A nanobody against a DUF4936 family protein

A methionine at the end of a target helix lay against CDR2 of the starting nanobody, while CDR3 reached toward a polar, acidic stretch. The target was a DUF4936 family protein from Bacillales.

Target: MLTVFIEYKLDTEKRSHALRLLTSMAGRMEAMGAHQYRLMEGLDQPGLFVETFEVETVQIYEEIKANRLADQDFCDCISGGAAKLHVWAFRPA

Starting binder: EVQLVESGGGLVQPGGSLRLSCAASGFTFSVSLMSWVRQAPGKGLEWVATIYPKGGVTDYVDSVKGRFTISRDNAKKSLYLQMNSLRAEDTAVYYCAKGVFNGNQFLSRGQGTLVTVSS

Co-folded model of the target and the binder:
Amino acid sequence: MLTVFIEYKLDTEKRSHALRLLTSMAGRMEAMGAHQYRLMEGLDQPGLFVETFEVETVQIYEEIKANRLADQDFCDCISGGAAKLHVWAFRPA
Amino acid sequence: EVQLVESGGGLVQPGGSLRLSCAASGFTFSVSLMSWVRQAPGKGLEWVATIYPKGGVTDYVDSVKGRFTISRDNAKKSLYLQMNSLRAEDTAVYYCAKGVFNGNQFLSRGQGTLVTVSS
Repeated sequence: MLTVFIEYKLDTEKRSHALRLLTSMAGRMEAMGAHQYRLMEGLDQPGLFVETFEVETVQIYEEIKANRLADQDFCDCISGGAAKLHVWAFRPA
Repeated sequence: EVQLVESGGGLVQPGGSLRLSCAASGFTFSVSLMSWVRQAPGKGLEWVATIYPKGGVTDYVDSVKGRFTISRDNAKKSLYLQMNSLRAEDTAVYYCAKGVFNGNQFLSRGQGTLVTVSS
């Protein structure tokens, strides 16, 4: 089981659009094989977001990463665009 | 290497049906998001339908809703498009595609299969 983190800062002018897109993100990630999806915003860093979820395989992680980086509508809401969508996977230590 | 091979195209009368198939290889099909796209003569690519790895989640362009059904068989590494109530405007080359269609963002597509809807 891998834990995935997706981190980005939203462009302040596109925040409302991004939040609307995020209302369906849990269902989208679950349809790709994610479990226990959570969306969080930085307590002391307004506009900084972290999504976290678990996936069973590296292949699922790689497909989700490719899907998220190719989602132009969502990535256009990120300050700095797709290059600033940070996606990581972690193994249990 | 990703390979996608479409089949099942042909000539059909308006109101008829066709079932397109796509055989996939060279990647882990069961975790991949898959789509059908089409190109009518002299036109750009149009997204038709998408199916998520968990095959109960689908989406369609409005013009085909209620007429077309996308499906997949992960064990056979196959993607399908059932096309019913065909119209002349459905005439196009149909492509099987791996990846998200968001504008023109595909990872891979096949060579296509021609569907002609004509009397």

All structures and binding effects here were computed, not measured. Numbering is sequential along each chain and follows no antibody scheme. Each mutant was made from the best design so far, called the parent, and residues belong to the binder unless marked as the target's.

At the start, Y52 and P53 rested on that methionine, target M32, and K54 shared a backbone hydrogen bond with target A31. K98 formed a salt bridge with target E63, V100 lay against target N67, and N102 hydrogen-bonded to target D71.

(1) Applied together, S32Y, V100L and Q105T were predicted to be very harmful to binding. V100 had rested on target N67, while S32 grazed target E63 and Q105 target A70 and Q72. The mutant had no reliable pose, so crowding by the larger tyrosine or leucine was only a possibility.

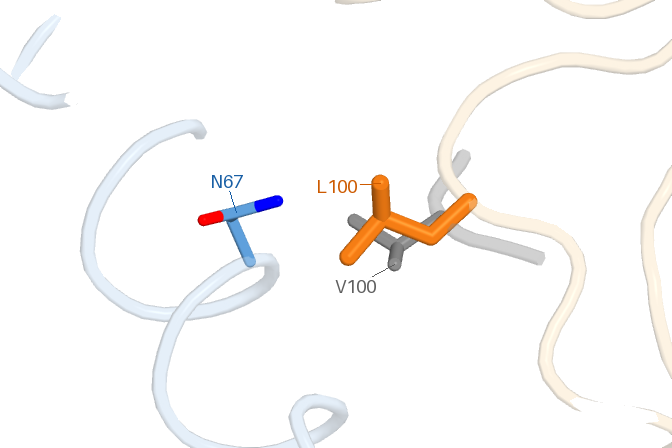
V100L beside target N67, with the mutant laid onto the parent's pose, the old side chain gray, the new orange and the target blue. Dashes in these pictures mark polar contacts in a single prediction; some don't hold up in repeat predictions, and the text doesn't count them.

(2) In terms of predicted binding, S32A with L33Y was a long step backward. Both original residues had brushed target E63, and L33 also target N67. An aromatic ring may not have fitted there, but the mutant could not be placed with confidence.

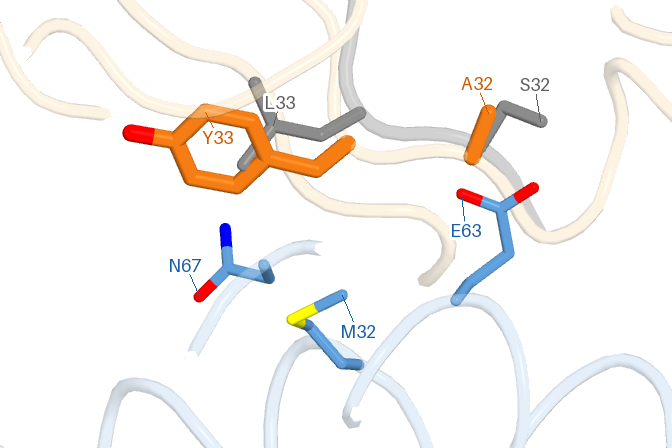
L33Y and S32A with target M32, E63 and N67.

(3) The short version for S32R with Y52F: much worse binding was expected. Phenylalanine retained the ring that had covered target A31 and M32 but lacked its hydroxyl. Arginine might have paired with target E63, yet needed far more room than serine. No dependable pose emerged to distinguish these effects.

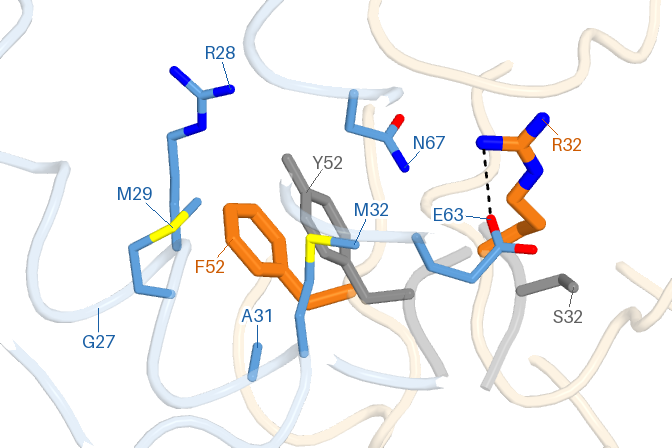
Y52F and S32R with target R28, A31, M32 and E63.

(4) On this prediction, T28H left binding about the same. Histidine lay against target Q59, which threonine had only skimmed, while N102 lost its packing on target D71. The starting design remained the parent.

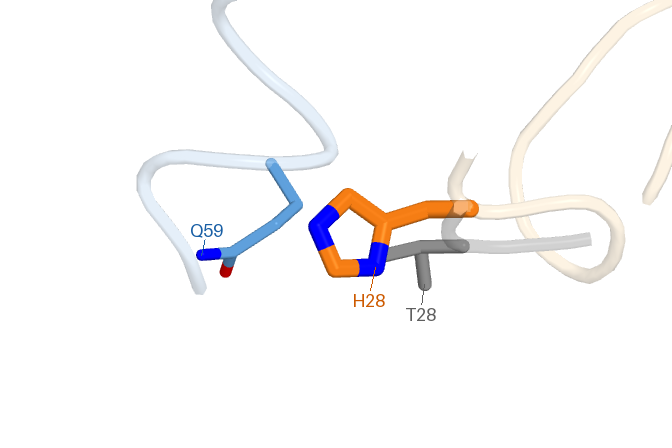
T28H beside target Q59.

(5) Set against the parent, the mutant with Y52L and N102Q was far inferior in modelled binding. It removed the ring lying on target A31 and M32 and lengthened the side chain bonded to target D71. Either edit could have spoiled the fit, and no credible pose was found.

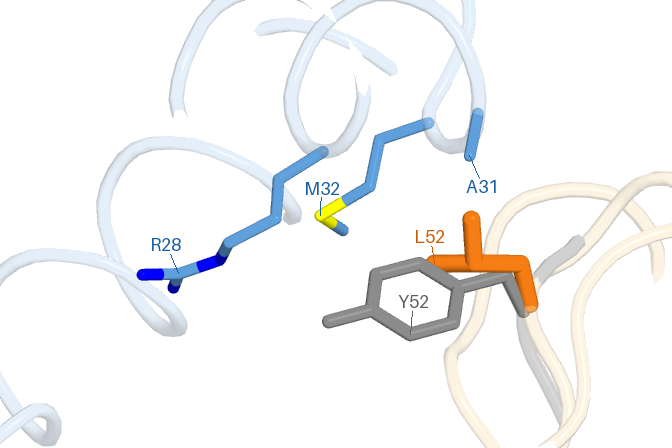
Y52L laid onto the parent's pose, with target R28, A31 and M32.

(6) In this binder, K54R with G55K was predicted to be beneficial. Arginine kept the backbone bond to target A31 and also reached target G33. K55 formed a salt bridge with target E30, where glycine had made no lasting contact, and S32 gained a hydrogen bond to target E63, though N102 lost packing on target D71. The new charge pair was a plausible contributor, and both edits were carried forward.

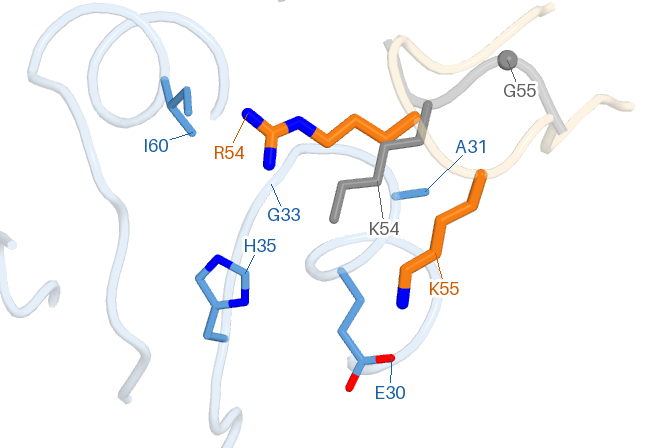
K54R and G55K with target E30, A31 and G33.

(7) For computed binding, Y52E with P53Y was a large step back. Y52 had hydrogen-bonded to target R28 and spread over target R28, A31 and M32, with P53 also on the methionine. The mutant lacked a trustworthy pose, suggesting that a possible charge pair could not make up for losing the aromatic face, the rigid proline or both.

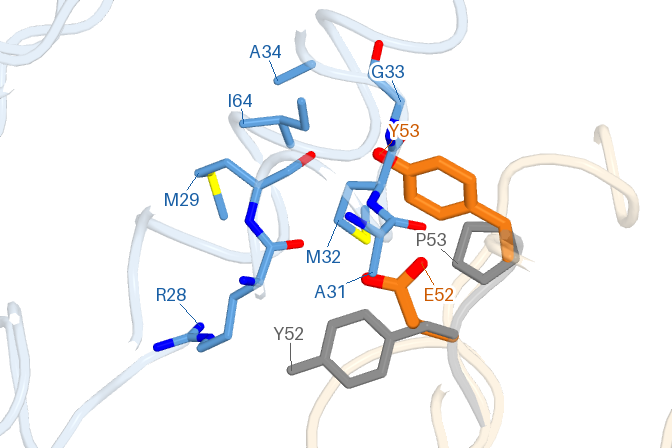
P53Y and Y52E laid onto the parent's pose, with target R28, A31 and M32.

(8) In short, K55G, G103R and N104Y were expected to worsen binding. The salt bridge to target E30 disappeared, and neither large CDR3 side chain held a contact where the originals had grazed the target's Q72 region. F101 gained packing on target R28, M29 and N67, apparently too little to compensate.

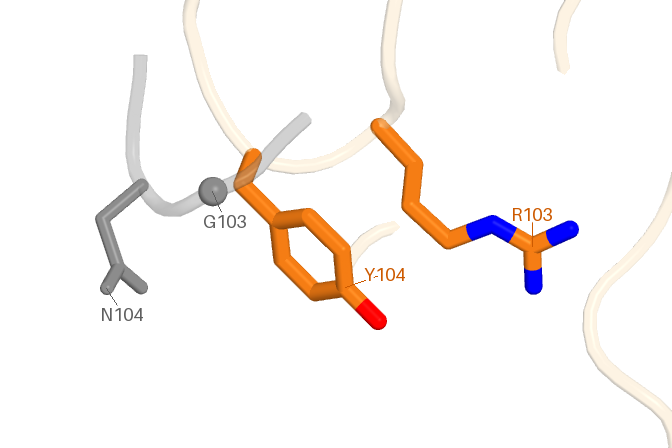
G103R and N104Y, with the parent laid onto the new pose and no target residue near enough to draw.

(9) As modelled, V57R made binding stronger. Valine had packed only on target A31, whereas arginine also lay along target R28, and K55 settled onto target A31. Arginines can pack together despite their like charges, so the longer reach probably helped. This mutant became the parent.

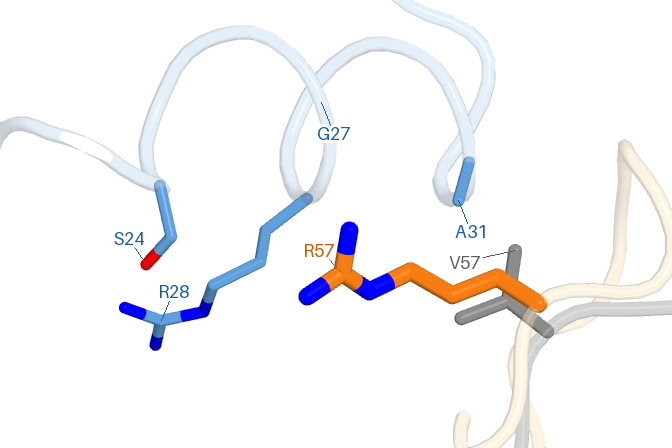
V57R with target S24, G27, R28 and A31.

(10) Compared with the parent, the mutant with G99T and N102H was superior in predicted binding. T99 hydrogen-bonded through its backbone to target N67, perhaps because replacing glycine steadied the loop. Histidine preserved the bond to target D71 and added target L21, while V100 spread onto target A70 and D71. CDR2 shed some packing, and R57 came close to the like charge of target R28. Both edits were kept.

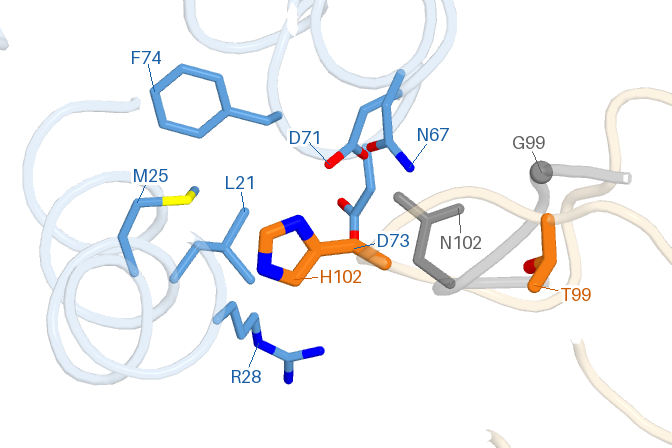
N102H and G99T with target L21, N67, D71 and D73.

(11) Applied to this parent, V100N was predicted to be severely detrimental. Asparagine traded valine's packing on target N67, A70 and D71 for a hydrogen bond to the backbone of target A70. The bonds from T99 to target N67 and Y52 to target R28 also went, as did F101's contact with target M25. A compact nonpolar side chain here seemed to seat the surrounding interface.

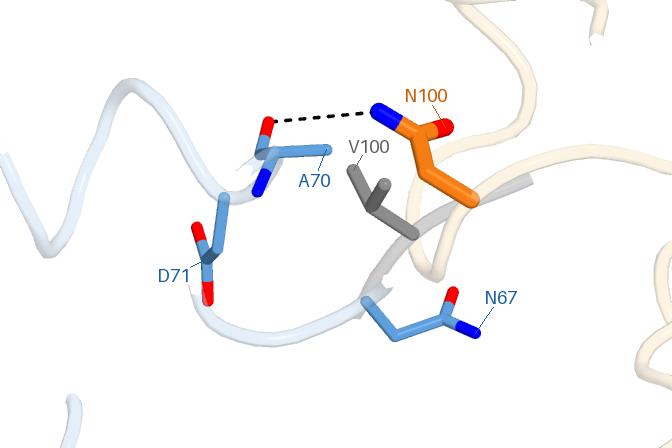
V100N with target N67, A70 and D71.

(12) In terms of modelled binding, T28N was neither a clear gain nor a loss. Asparagine just reached target Q59, where threonine had no persistent contact. As with histidine, the position appeared peripheral, and T28 stayed.

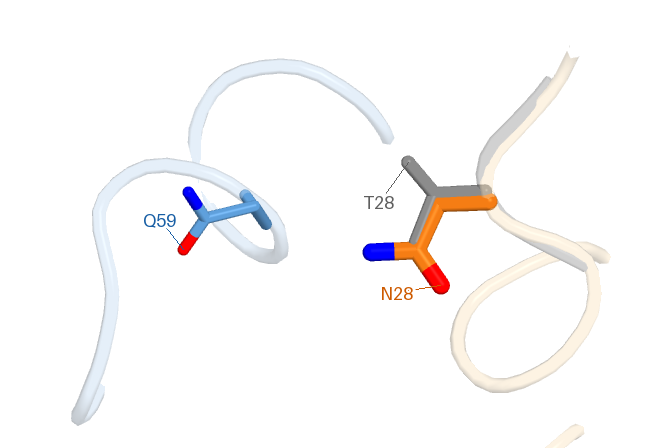
T28N beside target Q59.

(13) The short version for R54K, H102S and G103K: better binding was predicted. K54 preserved the backbone bond to target A31, serine gave up histidine's packing and its bond to target D71, and K103 found no steady partner. R57 no longer had a close like-charge contact with target R28, but Y52 and F101 lost hydrogen bonds to that residue. The contacts did not readily explain the gain. All three edits went forward.

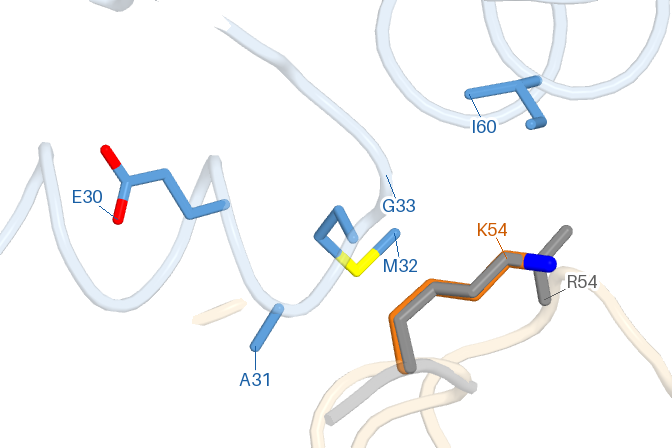
R54K with target E30, A31, M32 and G33.

(14) On this prediction, K55L with S102Y made binding much weaker. Leucine lay on target E30 and A31 as lysine had, but offered the glutamate no complementary charge, and tyrosine made no stable contact. Y52 slipped off target R28, and the backbone bond to target N67 moved from T99 to V100. Neither edit could be blamed alone.

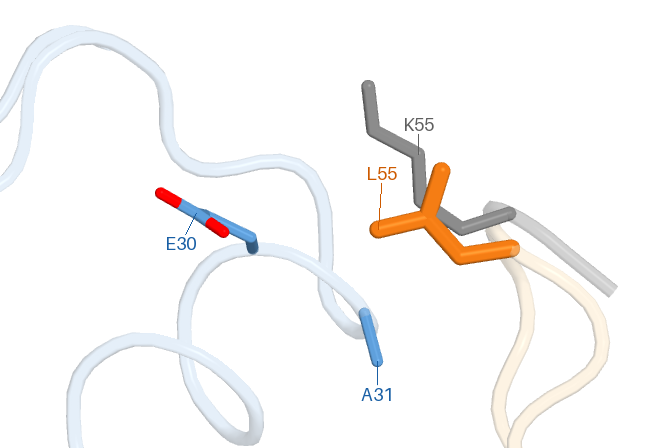
K55L with target E30 and A31.

(15) Set against the parent, the V100I mutant was inferior in computed binding. Isoleucine covered the same target residues, N67, A70 and D71, but the backbone bond to target N67 passed from T99 to F101. One extra carbon was apparently enough to shift the loop.

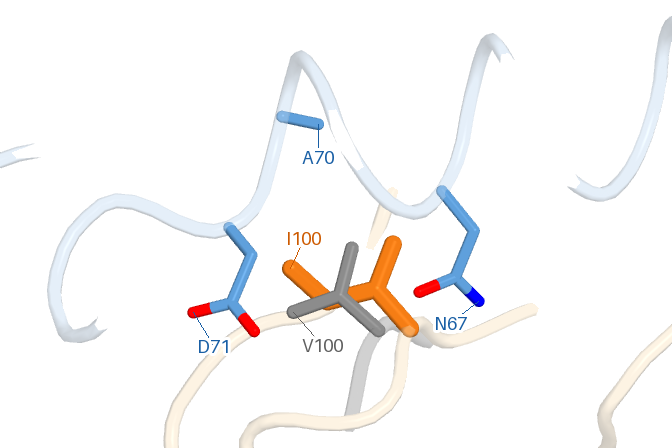
V100I with target N67, A70 and D71.

(16) Introduced together, T99H and V100Q were predicted to harm binding greatly. H99 lost the backbone bond to target N67, and glutamine kept target N67 and A70 but not D71. F101 left target M25, and Q105 lost its bonds to the backbone of target A70 and Q72, suggesting a disturbance along CDR3.

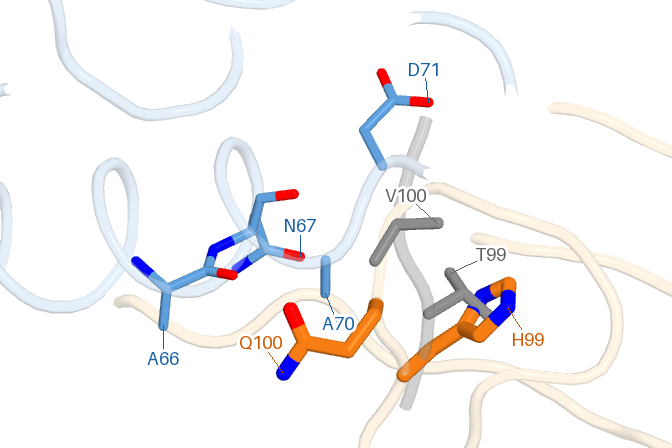
V100Q and T99H with target A66, N67, A70 and D71.

(17) For predicted binding, P53V with S102H was a major setback. The mutant had no convincing pose. Histidine had been accommodated at 102 in an earlier parent, so suspicion fell on losing proline, which had rested on target M32 and may have shaped CDR2.

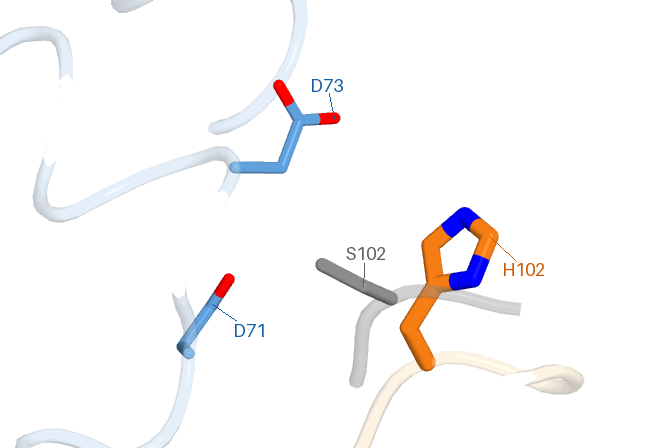
S102H with target D71 and D73.

(18) In brief, K98N with F101Y was expected to bind far worse. Asparagine abandoned the salt bridge to target E63. F101 had nestled among target M25, R28, M29, M32 and R68, whereas tyrosine lay on target A70 and D71, bonding to the latter. Its hydroxyl may have suited the methionine-rich patch poorly, though the lost charge pair could matter as much. T99 and V100 also lost their hold on target N67.

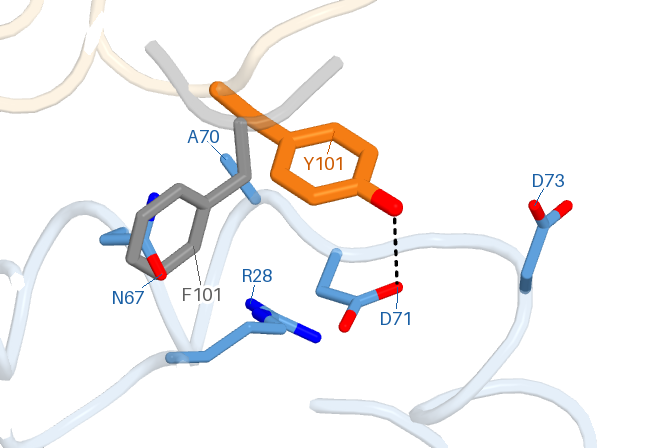
F101Y with target R28, N67, A70 and D71, the parent laid onto the new pose.

(19) As computed, K54R, R57Y and T99G made binding much weaker. R54 added target G33, tyrosine exchanged target R28 for G27, and glycine lost the backbone bond to target N67. V100, F101 and Q105 also lost contacts, although Y52 regained its bond to target R28 and K55 its salt bridge to target E30. Earlier parents had carried R54 and G99, so the cost may have come from tyrosine or from the combination.

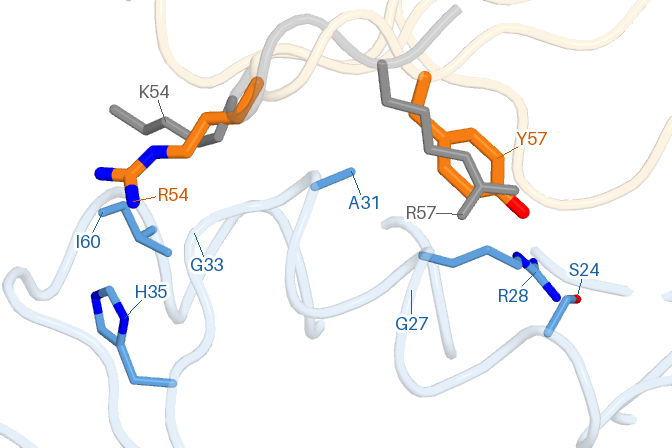
K54R and R57Y with target G27, R28, A31 and G33.

The best design was mutant 13, predicted to bind far better than the start, with a confidently modelled interface. It carried G55K, V57R, G99T, N102S and G103K, with position 54 back to lysine.

Final binder: EVQLVESGGGLVQPGGSLRLSCAASGFTFSVSLMSWVRQAPGKGLEWVATIYPKKGRTDYVDSVKGRFTISRDNAKKSLYLQMNSLRAEDTAVYYCAKTVFSKNQFLSRGQGTLVTVSS

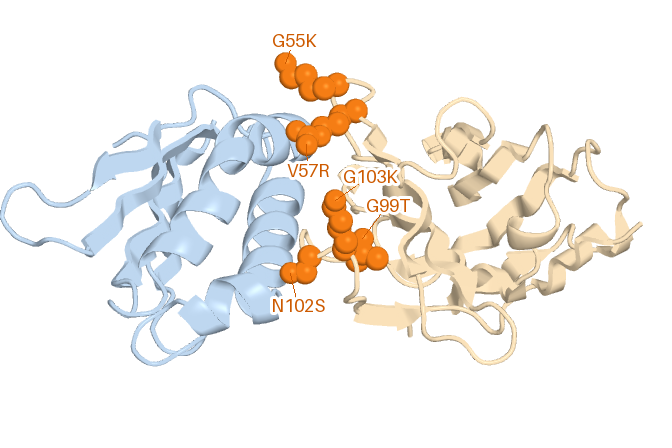
The final complex, target pale blue and binder pale orange, with side chains that differ from the start as orange spheres.

The predictions favored a binder that covered the target's methionine-rich helix with Y52, P53 and F101 and bonded to target A31 through the backbone at 54. Long basic side chains suited position 55, beside target E30, and position 57, along target R28. On the polar side, they favored K98 against target E63, T99 with its backbone bonded to target N67, a compact valine at 100, and Q105 on the backbone of target A70 and Q72. Position 28 appeared tolerant, and close contact at 102 dispensable. They argued most directly against a larger or polar residue at 100 and, from combined edits only, against bulk at 32 and 33 or replacing Y52, P53, K55, K98 or F101.